The target was a cytochrome c domain-containing protein from Betaproteobacteria.

Target sequence: MEMEEVDARLRALELRAVAQTTAIAVLLHEQPNAAAKLHMVTKHLVDAPPIPMSDEDLVKVAAYIQSMLGGPWID

Starting minibinder sequence: SLEELIEIVEKMSDKIDKAIASGLKDPKLKKEIEEMLEDVEKNVAGLPKKPSTPSEKRVQILITIAITKMYIIIALIN

Co-folded model of the target and the binder:
């Protein structure tokens, strides 16, 4: 598999991930206890990551997930 | 291999899209996602802590995010 194909597939997945995060955030606002459930999942991720990750990358992933609660990032 | 990991993420993304399209209200998808997570976690258990290339790092981050989204979806589906 050529590097141009790899980059194109990864870029497509990254864009889909952004769209999916936004959609899930909208659906979260319809759910009771959504913040508590999201915090529990985030804590599990930090305590027992499914893939070994550097602390730097783990912090970034955890912040990305918390953004689903309407995190601090606004244009 | 990198291609196998990319294919795993693509399959996970497809399932996440279906769950979103259902409004997180389809218990059949909940079961399918639980089964996919078990399989994915087995497939990634041996991955090294430090990726060898930037592309490997990108895909490892994508897999981690996808797994986490699937856990969130499972927790939200009734």
């Amino acid at each position: 598999m050529e590097m141009e194909e790899v980059d194109a597939r990864l870029r497509a997945l990254e864009l889909r991930a952004v769209a999916q995060t936004t959609a899930i955030a909208v659906l979260l606002h319809e759910q009771p206890n959504a913040a508590a459930k999201l915090h529990m999942v985030t804590k599990h991720l930090v305590d027992a990551p499914p893939i070994p990750m550097s602390d730097e990358d783990l912090v970034k992933v955890a912040a990305y997930i918390q953004s689903m609660l309407g995190g601090p990032w606004i244009d | 291999s990198l291609e196998e990991l990319i294919e795993i993420v693509e399959k996970m993304s497809d399932k996440i899209d279906k769950a979103i399209a259902s409004g997180l209200k389809d218990p059949k998808l909940k079961k399918e996602i639980e089964e996919m997570l078990e399989d994915v976690e087995k497939n990634v258990a041996g991955l090294p802590k430090k990726p060898s290339t930037p592309s490997e790092k990108r895909v490892q981050i994508l897999i981690t995010i996808a797994i986490t989204k699937m856990y969130i979806i499972i927790a939200l589906i009734n």

Every structure described here was predicted, and each reported effect rests on a computed assessment of the interface rather than a measurement.

## Mutant 1: E3I

Modeling suggested that the binder retained its affinity upon the mutation E3I. In the binder's first helix, E3 had rested against target M1, whereas isoleucine only grazed target V6 and R9. The added hydrophobic surface apparently found little to cover, and the starting design remained the parent sequence.

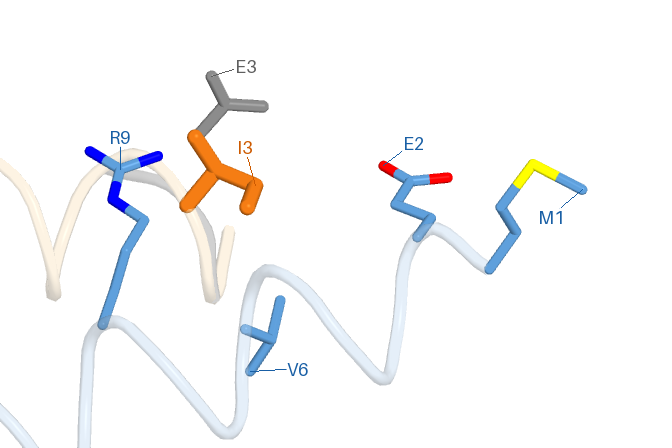
Binder mutation E3I near target M1, E2, V6 and R9, with the old side chain gray, the new one orange and target residues blue. Throughout, dashed lines are the polar contacts of just the one model drawn; the text counts only contacts that most of the models share.

## Mutant 2: E3S

Per the model, E3S probably left recognition of the target intact. The short serine hardly reached target M1 and R9. With acidic, hydrophobic and small polar residues all comparable, position 3 seemed peripheral, and E3 stayed.

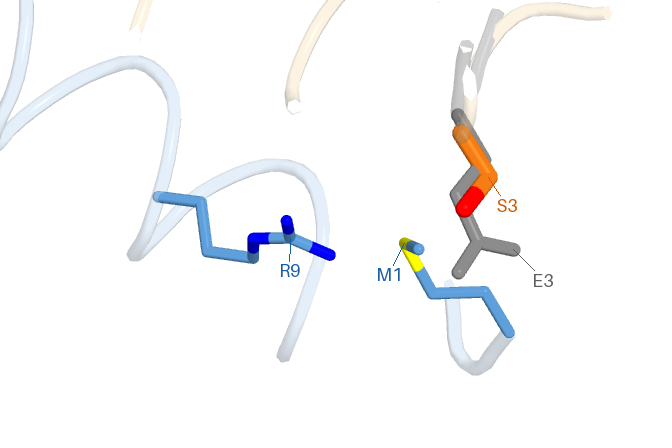
E3S near target M1 and R9.

## Mutant 3: T64I

T64I, in the binder's third helix, was a predicted improvement on the parent sequence. Threonine had lain against target P50 and M53, and isoleucine met I51 and M53 instead. Both side chains are beta-branched, but isoleucine has no hydroxyl, which plausibly suited this nonpolar target loop.

Nearby, binder T68 gained packing against target L45 and Y64, and binder K69 a hydrogen bond to target Q20. Binder L47 and I63 left target I51, and binder K57 lost its salt bridge to target D57. This mutant became the parent sequence.

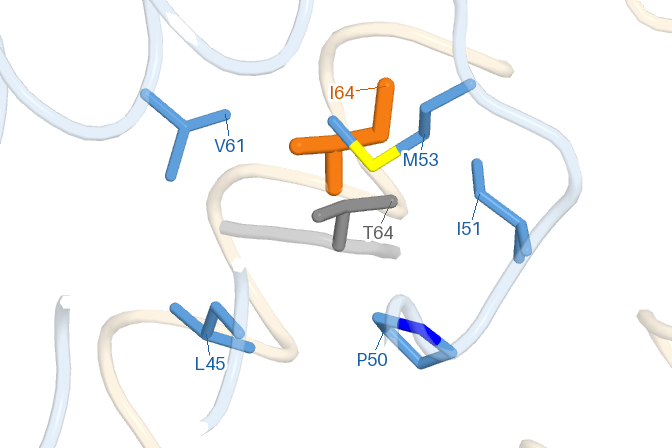
T64I among target L45, P50, I51, M53 and V61.

## Mutant 4: S13T, I16F, L62Q

The binder bearing S13T, I16F and L62Q underperformed the parent sequence in the prediction. In the first helix, T13 kept a backbone hydrogen bond to target Q20, and F16 extended to target I24, while binder I20 lost its packing on target Q20, A23 and I24. In the third helix, Q62 gave up leucine's contact with target L13. Crowding by phenylalanine or lost hydrophobic cover could have been responsible, and none of the mutations was kept.

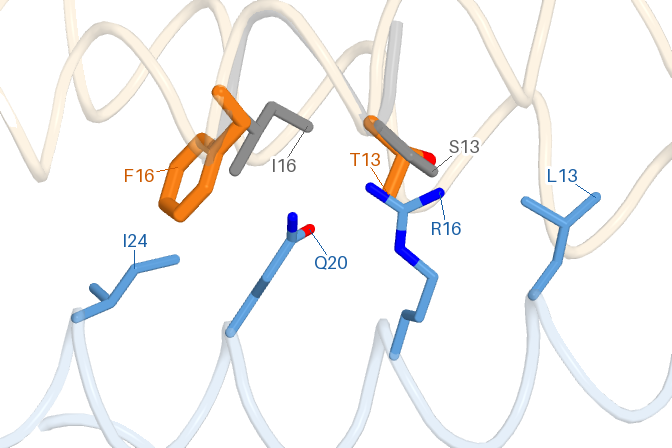
S13T and I16F facing target L13, R16, Q20 and I24.

## Mutant 5: K69Q

Computed binding of the K69Q mutant showed a gain over the parent sequence. This third-helix lysine had hydrogen-bonded to target Q20 and packed against I24. Glutamine kept the I24 contact and bonded instead to target T21, Y64 and the backbone of A17. A neutral amide can both donate and accept hydrogen bonds, which probably suited this partly enclosed site better than a charge. K69Q was carried forward.

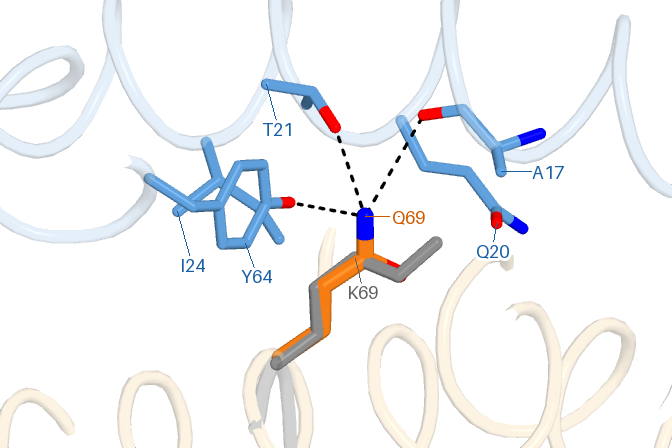
K69Q among target A17, Q20, T21, I24 and Y64.

## Mutant 6: S13A, E41I, I61T

When S13A, E41I and I61T were introduced, the modeled complex was tighter. A13 lost serine's side-chain hydrogen bonds to target R16 and Q20 but kept the backbone bond to Q20. I41, in the second helix, touched target P50 as glutamate had, and position 61 made no lasting target contact before or after.

Binder Y71 gained target P50, binder I67 shifted from P50 to I51, and binder Q69 lost its bond to target A17. Alanine's helix preference or a nonpolar neighbor for the proline may have helped, but no mutation could be credited alone. All three entered the parent sequence.

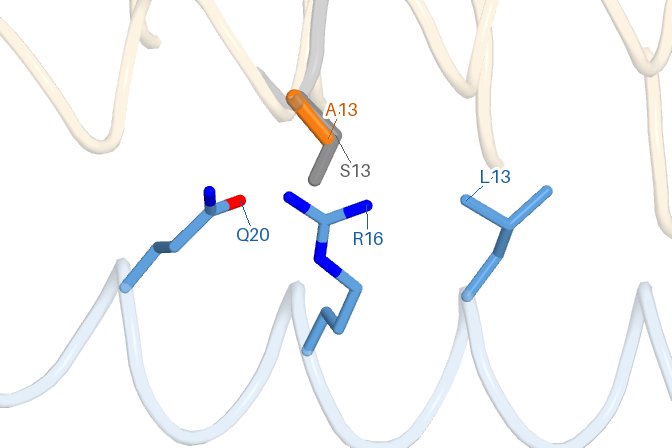
S13A beside target L13, R16 and Q20.

## Mutant 7: V9A, E10V, I20F

Modeling suggested that V9A, E10V and I20F together cost the binder much of its affinity. Along the first helix, A9 and V10 still touched target L13, but E10's salt bridge to target R9 vanished, although binder E7 formed a substitute. F20 added target L27 to isoleucine's contacts. Lost charge pairing, a smaller side chain at 9 or a bulkier one at 20 may have contributed. The mutant was discarded.

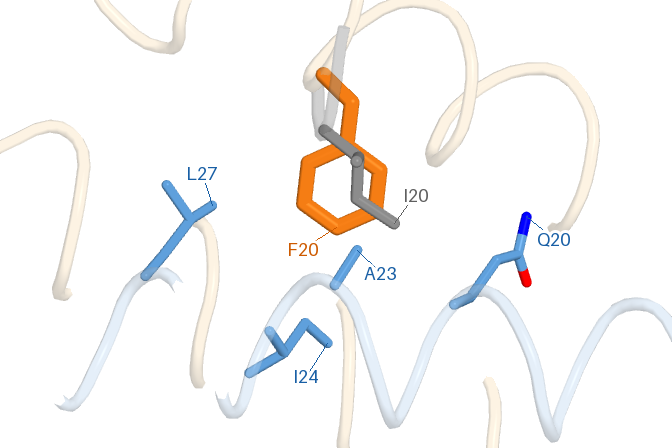
I20F against target Q20, A23, I24 and L27.

## Mutant 8: I41R, I67V, Y71N

Per the model, I41R, I67V and Y71N probably preserved recognition. R41 still met target P50 and V67 still met I51, while N71 lost tyrosine's packing on target L45 and P50. Tolerance of arginine suggested that position 41 need not be hydrophobic. The parent sequence was unchanged.

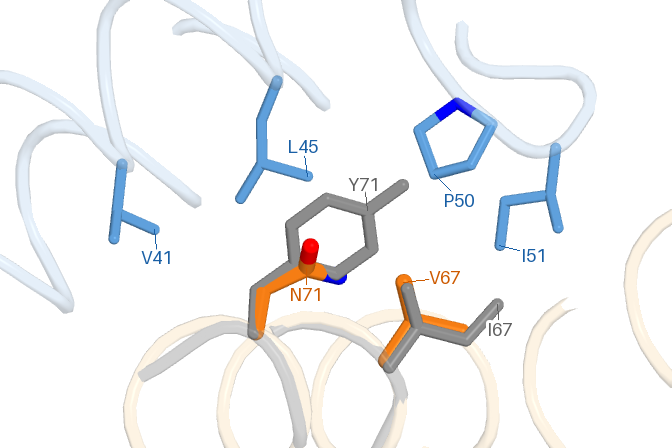
Y71N and I67V near target V41, L45, P50 and I51.

## Mutant 9: Q69M, I72Y, A75G

Q69M, I72Y and A75G, all in the third helix, brought a large predicted regression. Methionine filled the space by target T21 and I24 but could not reproduce glutamine's hydrogen bonds to T21 and Y64. Y72 pressed on target V41 and I65 as well as isoleucine's partners, L38 and M68. Position 75 had little target contact either way, though glycine tends to destabilize helices. Any of these could have hurt, and none was retained.

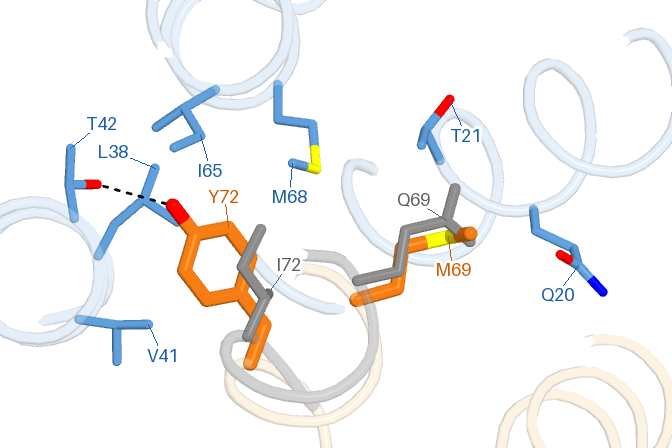
I72Y and Q69M among target Q20, T21, L38, V41, I65 and M68.

## Mutant 10: I6Y, I41T, R58Y

The binder bearing I6Y, I41T and R58Y was predicted to fall far short of the parent sequence. Y6 and T41 kept their predecessors' partners, target R9 and L10 for the first and P50 for the second. In the third helix, Y58 replaced arginine's salt bridges to target D7 and E14 with a hydrogen bond to E14. Removing a positive charge from this acidic patch was a plausible cause, though not an isolated one. The mutant was dropped.

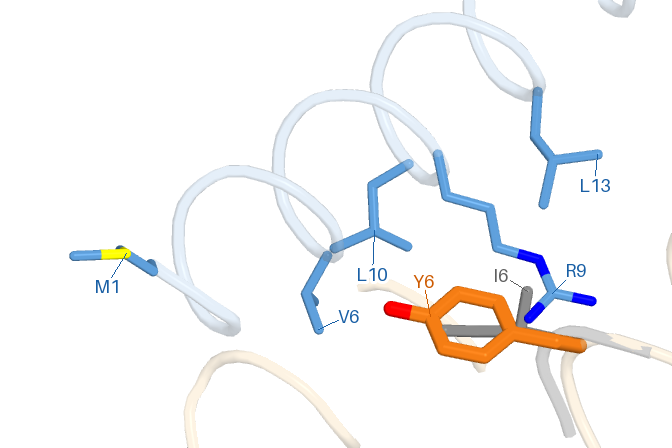
I6Y near target M1, V6, R9, L10 and L13.

## Mutant 11: T68F

For T68F, computed binding showed a large loss. Threonine had sat against target L45, Y64 and I65. Phenylalanine reached target L38 and V41 but left Y64, and binder Y71 came away from target P50. The ring was probably too large for a spot where the helices approached closely, so T68 stayed.

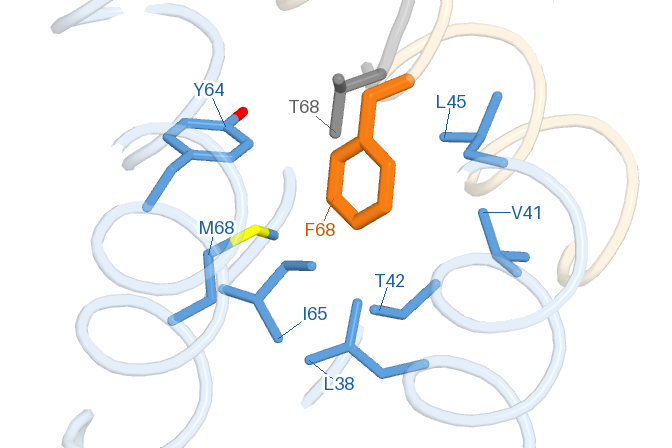
T68F among target L38, V41, L45, Y64, I65 and M68.

## Mutant 12: Y71N

With Y71N introduced alone, the modeled complex was about as tight as before. Asparagine only brushed target V41, H44 and L45, giving up the ring's packing on L45 and P50. That packing apparently contributed little, in agreement with mutant 8. The mutation was not adopted.

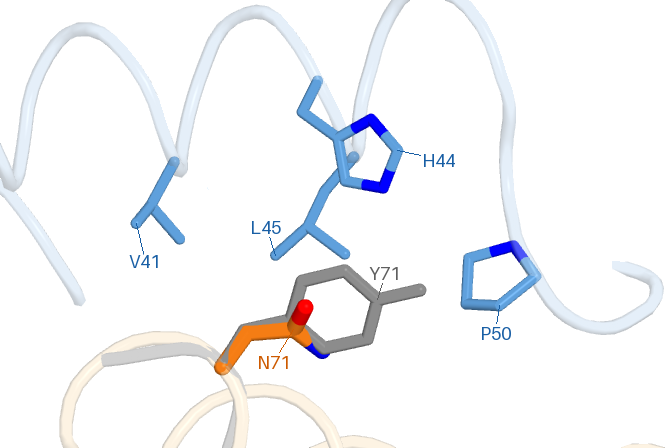
Y71N near target V41, H44, L45 and P50.

## Mutant 13: K15L

Modeling suggested that the binder's affinity held steady upon K15L. Neither side chain at this first-helix position engaged the target consistently, which likely explained the indifference. K15 remained.

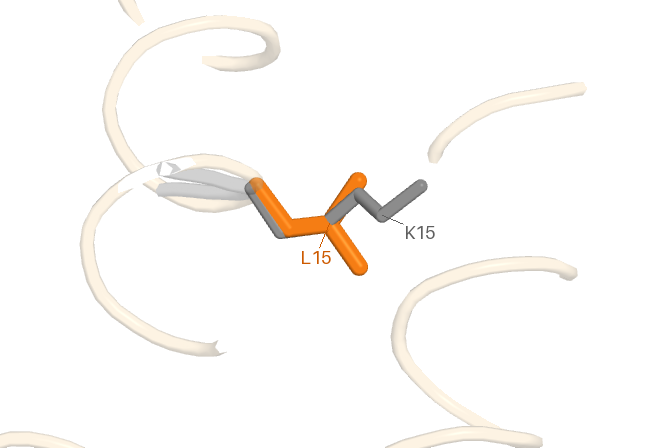
K15L, with no target residue close enough to be drawn.

## Mutant 14: K49I

Per the model, K49I probably left recognition unaltered. In the binder loop before the third helix, lysine had touched target P52 and M53, and isoleucine touched P52 and S54. Either side chain's carbon atoms seemed sufficient beside the proline, and the parent sequence stood.

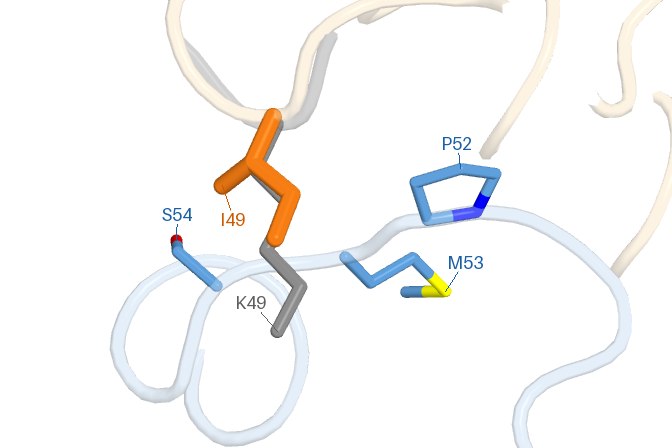
K49I beside target P52, M53 and S54.

## Mutant 15: I67F

I67F was a predicted regression from the parent sequence. The third-helix isoleucine had packed against target I51, whereas phenylalanine moved onto P50, which binder Y71 no longer touched. Since valine had been tolerated in mutant 8, this site seemed to prefer a compact aliphatic group. I67 was kept.

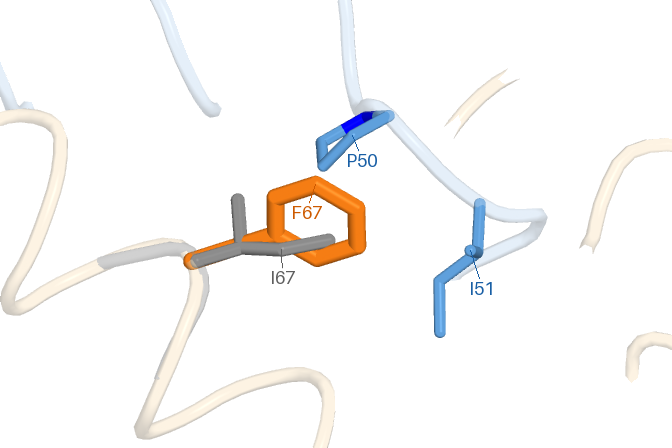
I67F beside target P50 and I51.

## Mutant 16: L24Y

The binder bearing L24Y performed far below the parent sequence in the model. Both residues, in the loop after the first helix, contacted target L27. However, binder I20 lost target I24, and binder I64 and I67 changed partners around the distant target loop. The larger side chain may have shifted the binder's seating, though the local contacts did not explain so large a loss. L24 stayed.

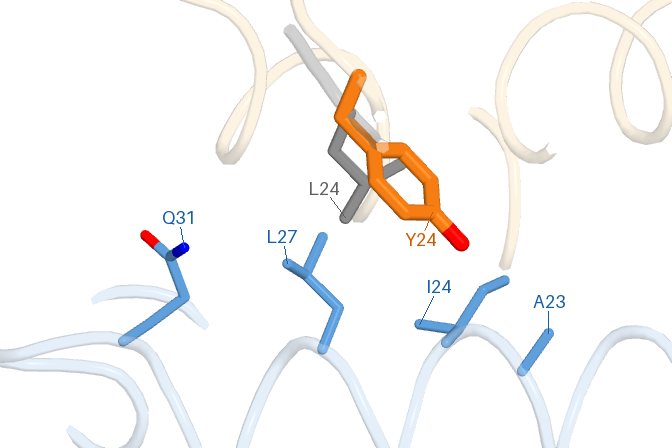
L24Y near target A23, I24, L27 and Q31.

## Mutant 17: I20L, R58K, L76Y

Computed binding with I20L, R58K and L76Y showed a loss relative to the parent sequence. L20 no longer met target A23. K58, although positive, formed no salt bridge to target D7 or E14, perhaps lacking arginine's reach. Near the binder's C-terminus, Y76 kept target L28 and Q31 but lost K37 and L38. The effects could not be separated, and the mutant was set aside.

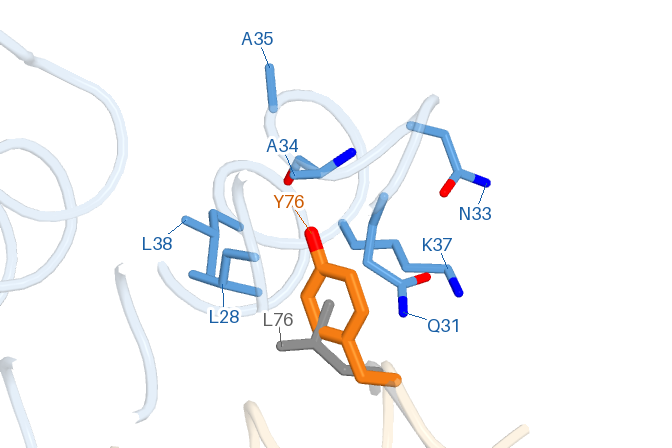
L76Y near target L28, Q31, A34, K37 and L38.

## Mutant 18: S55A

When S55A was introduced, the predicted complex was essentially no different. Early in the third helix, both small residues only skimmed target M3, V6 and L10, so the hydroxyl seemed unimportant for binding. The parent sequence kept serine.

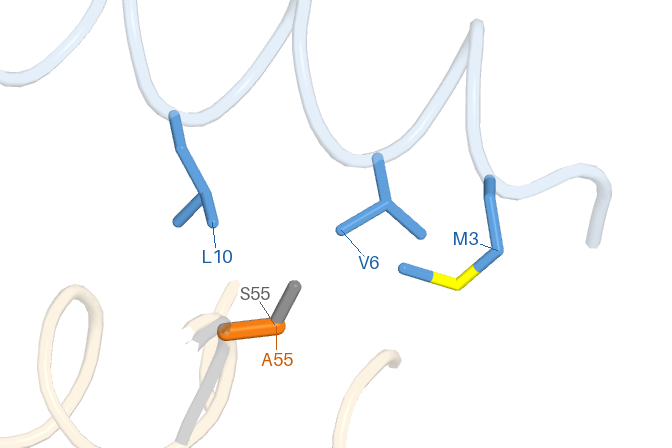
S55A near target M3, V6 and L10.

## Mutant 19: Y71F

Modeling suggested that the binder kept its affinity upon Y71F. Phenylalanine preserved the packing on target L45 and P50 and added H44, while binder L76 picked up target A34. Like the asparagine mutants, this pointed to a permissive position, and the mutation was not carried forward.

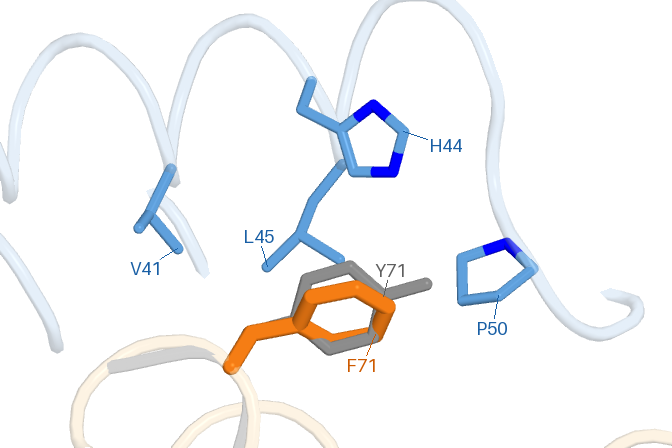
Y71F beside target V41, H44, L45 and P50.

## What the predictions favored

The best design was mutant 6, which carried S13A, E41I, I61T, T64I and K69Q. Its interface was confidently modeled, and its predicted binding was far better than the starting design's.

Final sequence: SLEELIEIVEKMADKIDKAIASGLKDPKLKKEIEEMLEDVIKNVAGLPKKPSTPSEKRVQTLIIIAITQMYIIIALIN

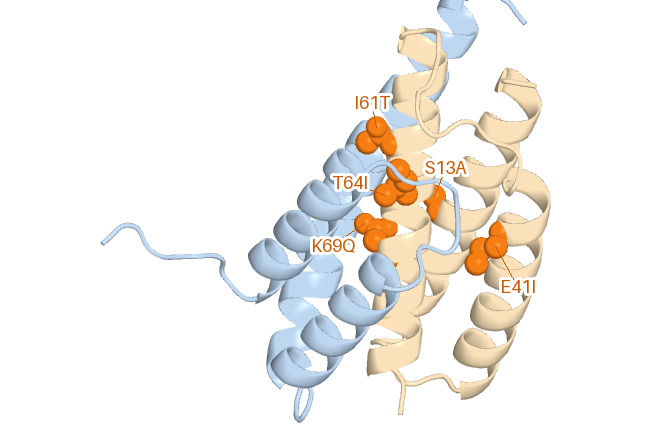
The final complex, with the target pale blue, the binder pale orange and the side chains that differ from the start as orange spheres.

The predictions favored a binder that engaged the target mainly through its first and third helices. The clearest preferences were isoleucine at binder position 64, against target M53, and glutamine at 69, hydrogen-bonded to target T21 and Y64. Around them, the favored design had a small threonine at 68, a compact aliphatic residue at 67 and leucine at 24.

Binder I6, V9, I20, L62, I72 and L76 supplied further hydrophobic packing, while R58 paired with target D7 and E14, and E10 with target R9. These were changed only in combinations, so their individual importance remained uncertain. Binder D14 and D17 paired with target R16 but were never varied. Positions 3, 15, 49, 55 and 71 tolerated the substitutions tried.

Above all, the predictions disfavored replacing well-fitted side chains with aromatic rings, as shown singly at binder positions 24, 67 and 68. Combinations that removed the salt bridges at 10 or 58, or the amide at 69, also fared worse in the model.